# Designing an antibody Fv against a CARDB domain protein

The target is a CARDB domain-containing protein from unclassified Halobacteriales, possibly a single domain of it. The site lies mostly on strands, mixing acidic, basic, polar and hydrophobic side chains.

Target: MVREDEDSGAETVKVEGEAENVSGGELDYAEVEVKFYEGDTLAESFLDNINGWSAGETWAFEVQYSGIGEDAAAITDYEIRAGTSL

Starting design: VH: QVQLQQSGAEVKKPGESLKISCEASGYNLTNLWIGWVRQMPGKGLEWMGIIFLKNDFTRYSPPFQGQVTITADRSITTAYLEWSSLKASDTAMYYCARHVHSWDDYYLDPWGQGTLVTVSS VL: DIQMTQSPDSLAVSLGERATINCESSQTIYDDYDDKNYLAWYQQKPGQPPKLLISWASRRASGVPDRFSGSGSGTSFTLTISSLQAEDVAVYYCQQLLDLLGTFGQGTRLEIK

Predicted structure:
Amino acid sequence: MVREDEDSGAETVKVEGEAENVSGGELDYAEVEVKFYEGDTLAESFLDNINGWSAGETWAFEVQYSGIGEDAAAITDYEIRAGTSL
Amino acid sequence: QVQLQQSGAEVKKPGESLKISCEASGYNLTNLWIGWVRQMPGKGLEWMGIIFLKNDFTRYSPPFQGQVTITADRSITTAYLEWSSLKASDTAMYYCARHVHSWDDYYLDPWGQGTLVTVSS
Amino acid sequence: DIQMTQSPDSLAVSLGERATINCESSQTIYDDYDDKNYLAWYQQKPGQPPKLLISWASRRASGVPDRFSGSGSGTSFTLTISSLQAEDVAVYYCQQLLDLLGTFGQGTRLEIK
């Protein structure tokens, strides 16, 4: 979890990472979904996705919480899930 | 609550182009998926395709691939359905719907009010 | 792609009686990974857009009366109206959502006998 402009009205928070397609073939579709939490309370979930993910290719995903400032500062934790539903 | 407002009914001739719209409004529009559904007169619901407004990712049902274009303008939270050359067989009601797409929830809600497209000579 | 077949195409049921609508998929729409059946049910009344009734095969949407219930798993699913009311006259659709091609069943028209 990455924060920018901490302790300001422009504070933001995101989850970023990298995934490699090791399936041996092209994946037609993939997604990551992130649930952002204020303590134990779900604030909201967001996703990033990719169309046509080549074998061996690394995908750099980024999932940003839409709240800023105090709303972003209140986020304390997250959960992440990946899927390739096609 | 999310609401979907579609553009008004259209009366067109074969060969004309058309672009109809579905504008989303309300709370928490950041993960907006909009699907399009055709209902020909007296017929059932047909899935046409879907768009993710964040990055314009699209997927079409096979019968509609290459027949229509789904686009979006995320700055005004609006999806579009476009024909370059209408046919009489395009006469139908067209619905948009928000596809709720998360590991907790997976369904179409809400639906727009529909846009009636009539194509006749 | 996944085909959805409803049965019957139409049925007539007396007020207060049970109505049963079936939906069958050409392949499983159950996902072992998340233990979910990717099926929704919709109601469409004349001149109106469809309305969500059931998600995840059995979860009733907010504001949907208790007389509506969904069941089934894998390839076979059922929508049940336990005591038919006059306002339940509509066409009912199932939809698979396992993939982004979102296939609907052909619809079942429910009428008062």
């Amino acid at each position: 979890m990455v924060r920018e402009d901490e302790d300001s009205g422009a504070e933001t928070v995101k989850v970023e990472g990298e995934a490699e397609n090791v399936s041996g073939g092209e994946l037609d579709y993939a997604e990551v979904e992130v649930k952002f939490y204020e303590g134990d309370t779900l604030a909201e979930s967001f996703l990033d996705n990719i169309n046509g993910w080549s074998a061996g290719e690394t995908w750099a995903f980024e999932v940003q919480y839409s709240g800023i400032g105090e709303d972003a500062a209140a986020i304390t934790d997250y959960e992440i899930r990946a899927g390739t539903s096609l | 609550q999310v609401q979907l407002q579609q553009s008004g009914a259209e009366v067109k001739k074969p060969g004309e182009s058309l672009k109809i719209s579905c504008e989303a409004s309300g709370y928490n529009l950041t993960n907006l998926w909009i699907g399009w559904v055709r209902q020909m007169p007296g017929k059932g619901l047909e899935w046409m395709g879907i768009i993710f407004l964040k990055n314009d990712f699209t997927r079409y049902s096979p019968p509609f691939q290459g027949q229509v274009t789904i686009t979006a303008d995320r700055s005004i939270t609006t999806a579009y359905l476009e024909w370059s050359s209408l046919k009489a067989s395009d006469t139908a009601m067209y619905y948009c719907a928000r596809h709720v797409h998360s590991w907790d929830d997976y369904y179409l809600d809400p639906w727009g009010q529909g846009t009636l497209v009539t194509v006749s000579s | 792609d996944i085909q959805m077949t409803q049965s019957p195409d139409s049925l007539a049921v007396s007020l207060g009686e049970r109505a049963t609508i079936n939906c069958e998929s050409s392949q499983t729409i159950y996902d072992d990974y998340d233990d979910k059946n990717y099926l929704a049910w919709y109601q469409q009344k004349p001149g109106q857009p469809p309305k969500l009734l059931i998600s995840w095969a059995s979860r009733r949407a907010s504001g949907v009366p208790d007389r509506f219930s969904g069941s089934g798993s894998g390839t076979s699913f059922t929508l049940t109206i336990s005591s038919l009311q006059a306002e339940d006259v509509a066409v009912y659709y199932c939809q698979q959502l396992l993939d982004l091609l979102g296939t609907f069943g052909q619809g079942t028209r429910l009428e008062i006998k």

Binder residues are marked VH or VL; unmarked residues are the target's. Numbering is sequential along each chain. All structures and outcomes here are computed, and none has been tested experimentally. Each trial mutates the template, the best design so far.

## Trial 1

Would VH Phe52→Thr and VH Ser102→Glu make a stronger or weaker binder?

Prediction: Much weaker, so the template stays. VH Phe52 rests against Leu47 and Asn49, while VH Ser102 grazes Glu33 and Ser45. The variant cannot be placed reliably, but losing the ring and bringing an acid near Glu33 are both plausible costs.

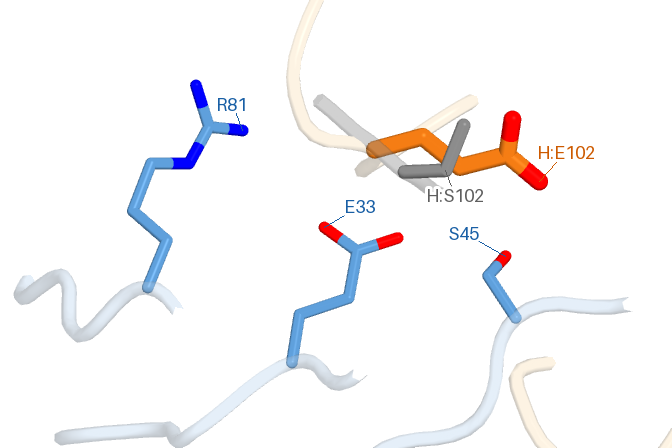
VH Ser102→Glu with Glu33, Ser45 and Arg81, showing the old side chain in gray, the new in orange and target residues in blue. Dashes in these pictures mark polar contacts in a single prediction; only those that persist from model to model count as bonds in the text.

## Trial 2

Is complex formation favoured or disfavoured by VH Thr30→Lys and VH Asp104→Glu?

Prediction: Neither, and the template stays. VH residue 30 trades Phe46 for Ser66. VH Glu104 preserves the salt bridge to Lys35 and adds packing there and on Leu42, suggesting that either acid serves. Elsewhere, VL Asp99 loses its packing on Leu86.

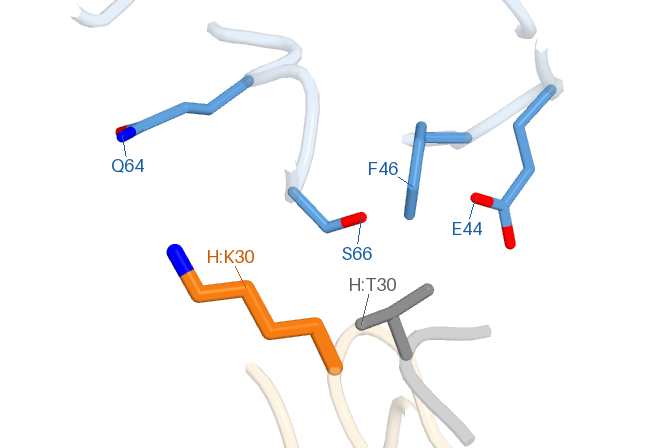
VH Thr30→Lys with Glu44, Phe46 and Ser66.

## Trial 3

Could VH Asn55→Ser, VH His101→Phe, VH Ser102→Asp and VL Leu100→Gly boost binding?

Prediction: No, binding likely falls sharply, and all are dropped. In the template, VH Asn55 hydrogen-bonds to Asn49 and VH His101 to Glu31, while VL Leu100 covers Tyr29 and Leu86. No dependable pose emerges, though phenylalanine cannot supply histidine's hydrogen bond and glycine has no side chain to pack.

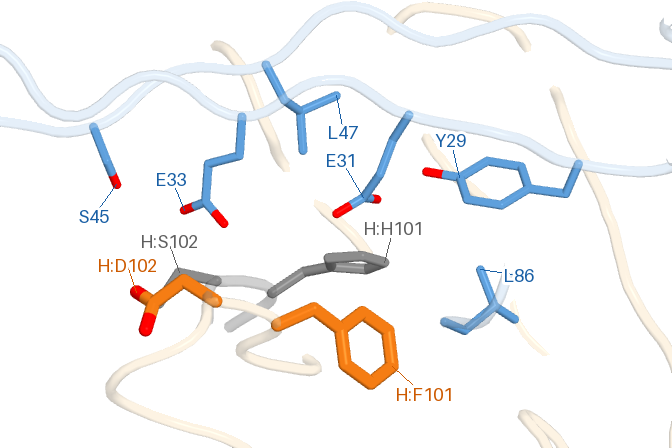
VH His101→Phe and VH Ser102→Asp with Glu31, Glu33 and Ser45.

## Trial 4

Are VH Thr30→Ile, VH Trp33→Phe, VH Ser102→Thr and VL Asn37→Asp likely to harm binding?

Prediction: No, they are likely neutral, and the template stays. VH Phe33 still meets Leu47, so a smaller ring seems adequate here. VH residue 30 moves from Phe46 to Ser66, VH Thr102 only brushes the target, and VL residue 37 remains without a stable partner.

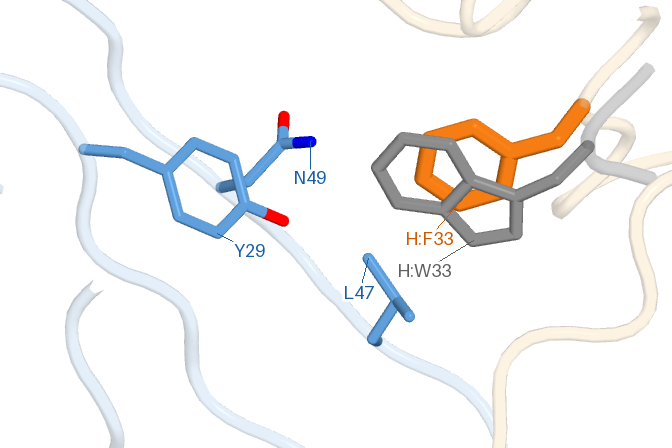
VH Trp33→Phe with Tyr29, Leu47 and Asn49.

## Trial 5

Is a variant with VH Asn28→Thr, VH Thr30→Asp, VH Ser102→Thr and VL Asp32→Phe better than the template, worse or the same?

Prediction: Better, and it becomes the template. VH Thr102 now packs against Ser45, VH Asp30 retains Phe46, and VH Asn31 gains a hydrogen bond to Glu44. VH Thr28 makes only glancing contacts, and VL Phe32 no steady ones. VH Thr102 also appears in neutral trial 4, so the credit stays with the group.

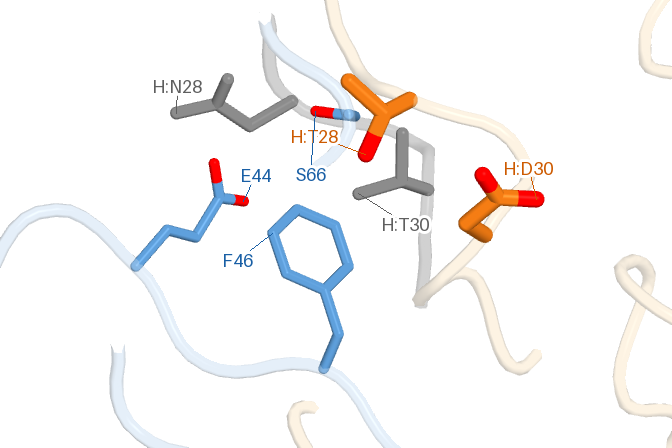
VH Thr30→Asp and VH Asn28→Thr with Glu44, Phe46 and Ser66.

## Trial 6

With VH Trp33→Leu and VH Phe57→Gln, would you expect stronger or weaker binding?

Prediction: Much weaker, so both are dropped. VH Trp33 lies against Leu47, and VH Phe57 against Tyr29 and Asn51. The variant's placement is uncertain; removing both rings may sacrifice too much packing surface.

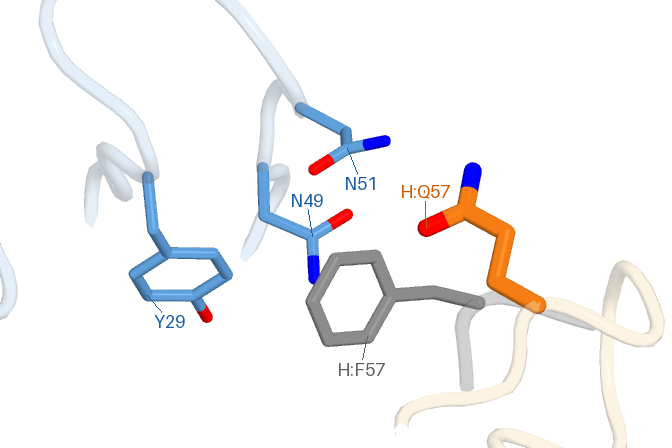
VH Phe57→Gln, laid onto the template's pose, with Tyr29, Asn49 and Asn51.

## Trial 7

Do VH Thr28→Arg, VH Asn31→Tyr, VH His101→Arg and VL Asp99→Gly favour or disfavour the complex?

Prediction: They strongly disfavour it and are discarded. VH Thr28 and VL Asp99 barely reach the target, but VH Asn31 hydrogen-bonds to Glu44 and the Ser45 backbone, and VH His101 to Glu31. Bulkier replacements may disrupt these bonds, though there is no trustworthy pose to show it.

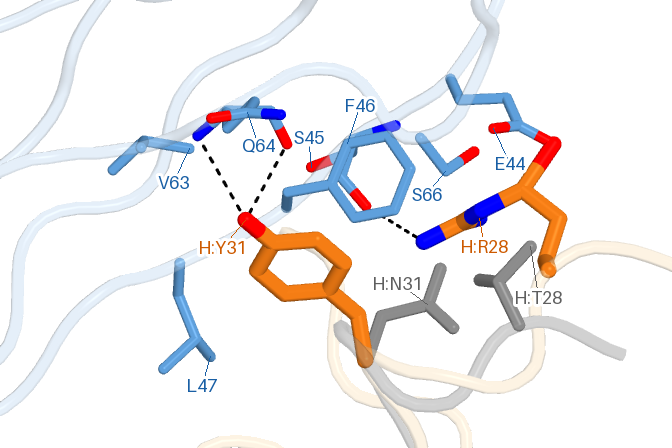
VH Asn31→Tyr and VH Thr28→Arg with Glu44, Ser45, Phe46 and Ser66.

## Trial 8

Could VH Asn55→Arg and VH Asp104→Gln strengthen binding?

Prediction: No, they likely weaken it greatly, and the template stays. The variant finds no convincing pose. Neutral glutamine cannot preserve the salt bridge to Lys35, and arginine may be too long to reproduce the hydrogen bond to Asn49.

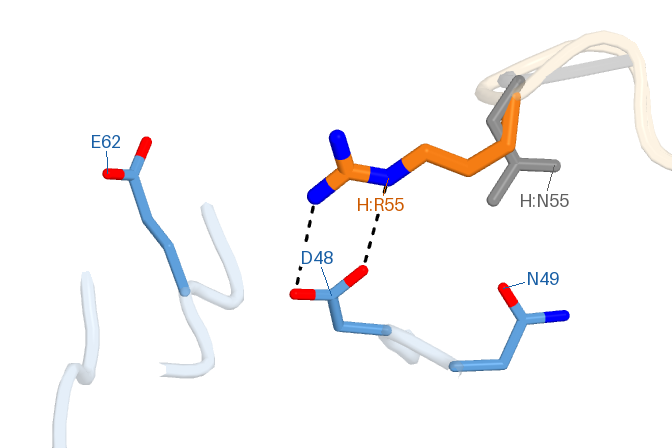
VH Asn55→Arg with Asp48, Asn49 and Glu62.

## Trial 9

Are VH Tyr27→Phe and VL Leu98→Ala likely to be harmful?

Prediction: No, they are likely beneficial, and both join the template. Where VL Leu98 only skims Ser85, VL Ala98 packs against Leu86, as VL Tyr38 now does too. The smaller side chain may let the target's last residue settle closer. VH residue 27 has no steady target contact either way, but could contribute indirectly.

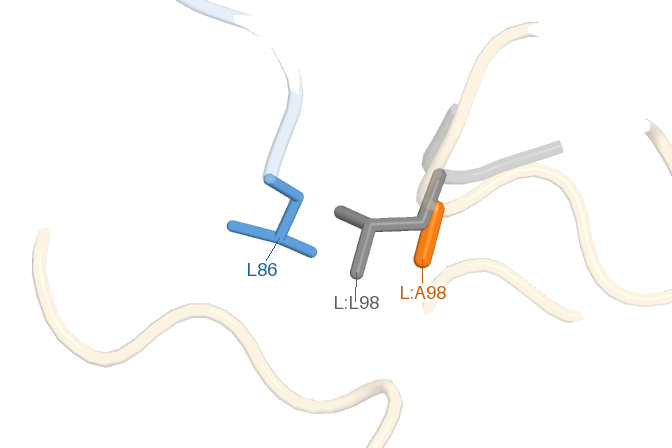
VL Leu98→Ala with Leu86.

## Trial 10

Is binding better, worse or the same with VH Tyr106→Gln and VL Leu97→Asn?

Prediction: Better, and both are carried forward. VH residue 106 gives up a faint contact with Glu31, VL residue 97 has no stable contact before or after, and VL Asp34 loses its salt bridge to Arg81. These contacts do not explain the gain.

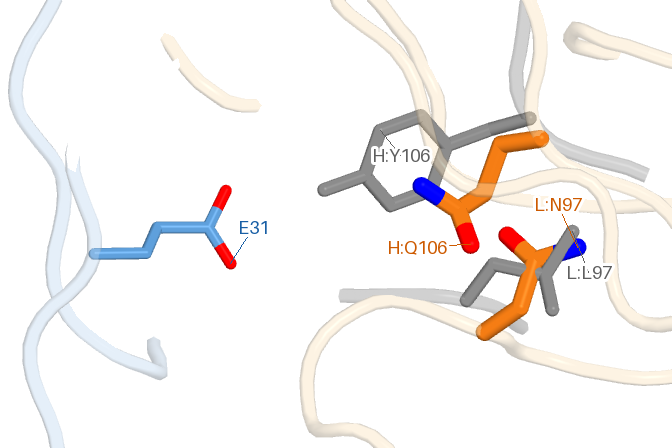
VH Tyr106→Gln and VL Leu97→Asn with Glu31.

## Trial 11

Would VH Phe27→Tyr, VH Trp33→Phe, VL Lys36→Asn and VL Ala98→Leu give a stronger or weaker binder?

Prediction: Much weaker, so none is kept. VL Leu98 merely grazes Leu86, and VL Asp31 loses its packing there. VH Phe33 retains Leu47, while VH residue 27 and VL residue 36 still lack steady contacts. Since trial 4 tolerates VH Phe33, reversing trial 9 is the likelier cause.

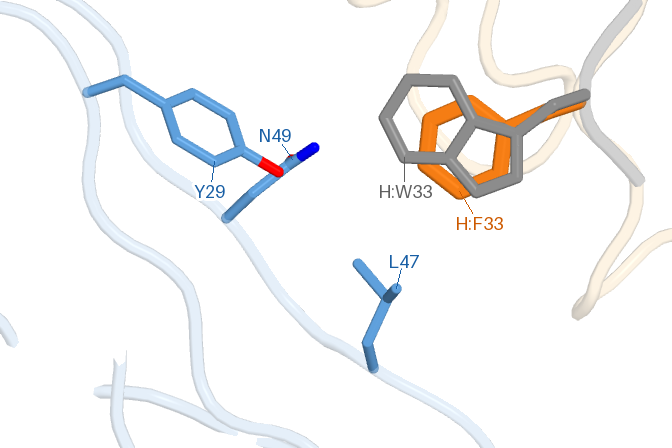
VH Trp33→Phe with Tyr29, Leu47 and Asn49.

## Trial 12

Is complex formation favoured or disfavoured by VH Trp33→Lys and VL Asp34→Trp?

Prediction: Strongly disfavoured, and the template stays. VL Trp34 gains packing against Arg81, but VH Lys33 hardly reaches Leu47. VH Lys54 also loses its hydrogen bond to the Leu47 backbone, and VH Asp30 its contact with Phe46. A flexible, charged chain probably covers this hydrophobic patch poorly.

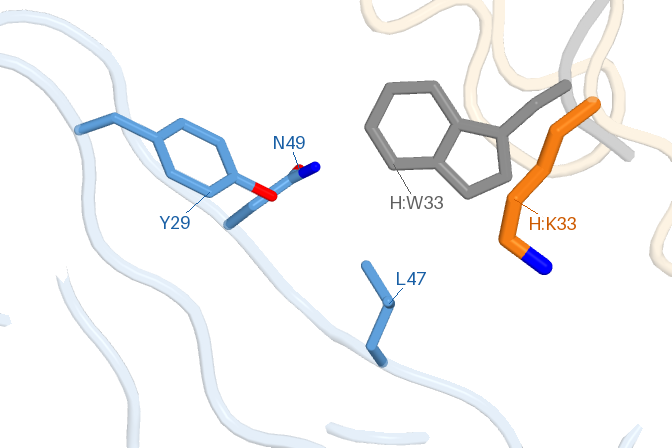
VH Trp33→Lys with Tyr29, Leu47 and Asn49.

## Trial 13

Could VH His101→Lys and VL Ala98→Val boost binding?

Prediction: No, they likely reduce it, and both are dropped. VH Lys101 replaces the hydrogen bond to Glu31 with a salt bridge and reaches Ser85 and Leu86. VL Val98 trades Leu86 packing for a backbone hydrogen bond to Ser85, and VL Asp31 also loses Leu86. The new polar contacts may not repay that rearrangement.

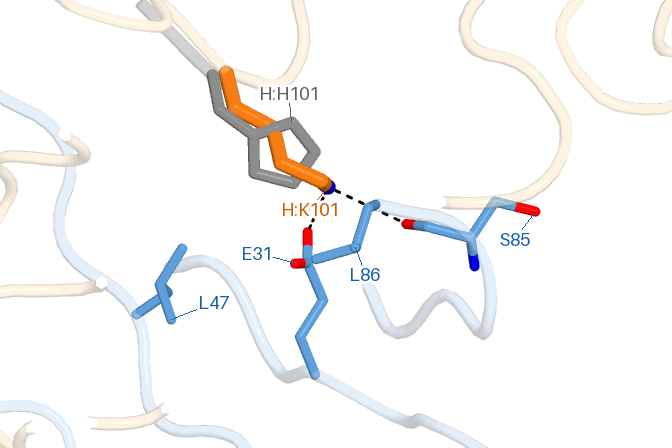
VH His101→Lys with Glu31, Ser85 and Leu86.

## Trial 14

Are VH Asp30→Ile and VL Ala98→Tyr likely to harm binding?

Prediction: Yes, severely, so neither is kept. VH Ile30 retains Phe46 but not Ser66, and VH Asn31 loses its bond to Glu44. VL Tyr98 and VL Asp31 both fail to hold Leu86. Trial 4 tolerates VH Ile30, which casts suspicion on the bulky tyrosine, although losing aspartate may also matter.

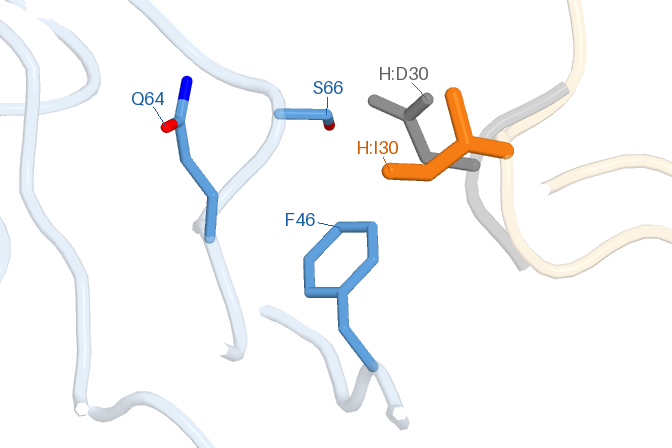
VH Asp30→Ile with Phe46, Gln64 and Ser66.

## Trial 15

Do VH Phe57→Leu and VL Ala98→Gly leave binding better, worse or the same?

Prediction: About the same, and the template stays. VH Leu57 keeps Tyr29 and Asn51 and adds Asn49 and Ile50, so an aromatic ring seems optional here. VL Gly98 exchanges packing on Leu86 for a hydrogen bond between their backbones.

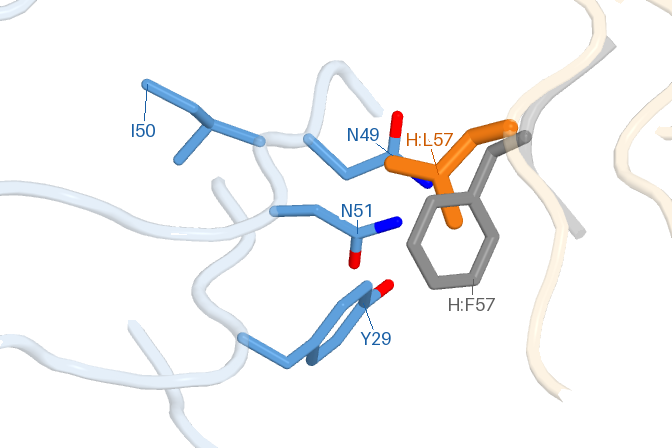
VH Phe57→Leu with Tyr29, Asn49, Ile50 and Asn51.

## Trial 16

Would VH Phe27→Tyr and VL Asp31→Ser make binding stronger or weaker?

Prediction: Weaker, so both are dropped. VL Ser31 loses aspartate's packing against Leu86, although VL Asp34 regains its salt bridge to Arg81. Uncovering Leu86 may be the cost, or VH Tyr27, still without a steady contact, may act indirectly.

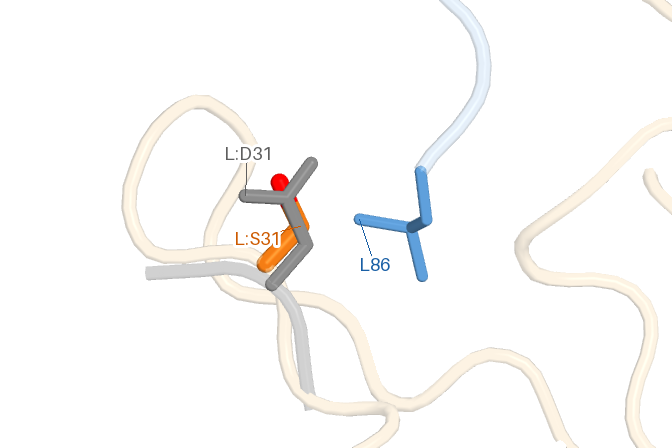
VL Asp31→Ser with Leu86.

## What this target wants

The best design is the template from trial 10, which also carries the mutations of trials 5 and 9. It is predicted to bind far better than the start, with moderate confidence in its interface.

Final design: VH: QVQLQQSGAEVKKPGESLKISCEASGFTLDNLWIGWVRQMPGKGLEWMGIIFLKNDFTRYSPPFQGQVTITADRSITTAYLEWSSLKASDTAMYYCARHVHTWDDQYLDPWGQGTLVTVSS VL: DIQMTQSPDSLAVSLGERATINCESSQTIYDFYDDKNYLAWYQQKPGQPPKLLISWASRRASGVPDRFSGSGSGTSFTLTISSLQAEDVAVYYCQQNADLLGTFGQGTRLEIK

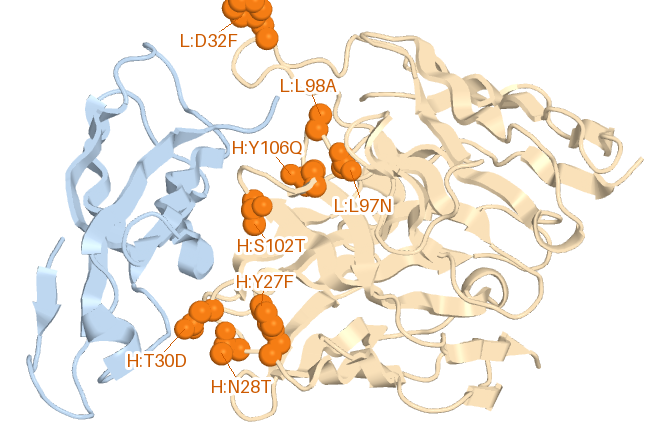
The final complex, with the target in pale blue, the binder in pale orange and side chains that differ from the start as orange spheres.

Along the strands, the predictions favour hydrophobic cover: aromatic rings at VH 33 and VH 52 over Leu47, and phenylalanine or leucine at VH 57 against Tyr29, which VL Leu100 also touches. VH Trp103, never mutated, spans Glu33, Lys35 and Glu79 to Arg81.

They also favour compact polar partners: VH Asn31 for Glu44 and Ser45, VH Asn55 for Asn49, VH His101 for Glu31, and an acid at VH 104 for Lys35. VH Lys54 bonds to the Leu47 backbone, and VH Arg59 pairs with Asp28. Around Leu86, the preferred designs have alanine or glycine at VL 98 and retain VL Asp31.

The predictions argue against bulk at VL 98, non-aromatic residues at VH 33, acids at VH 102 and replacing VH His101. Because every trial combines mutations, each of these preferences remains an inference.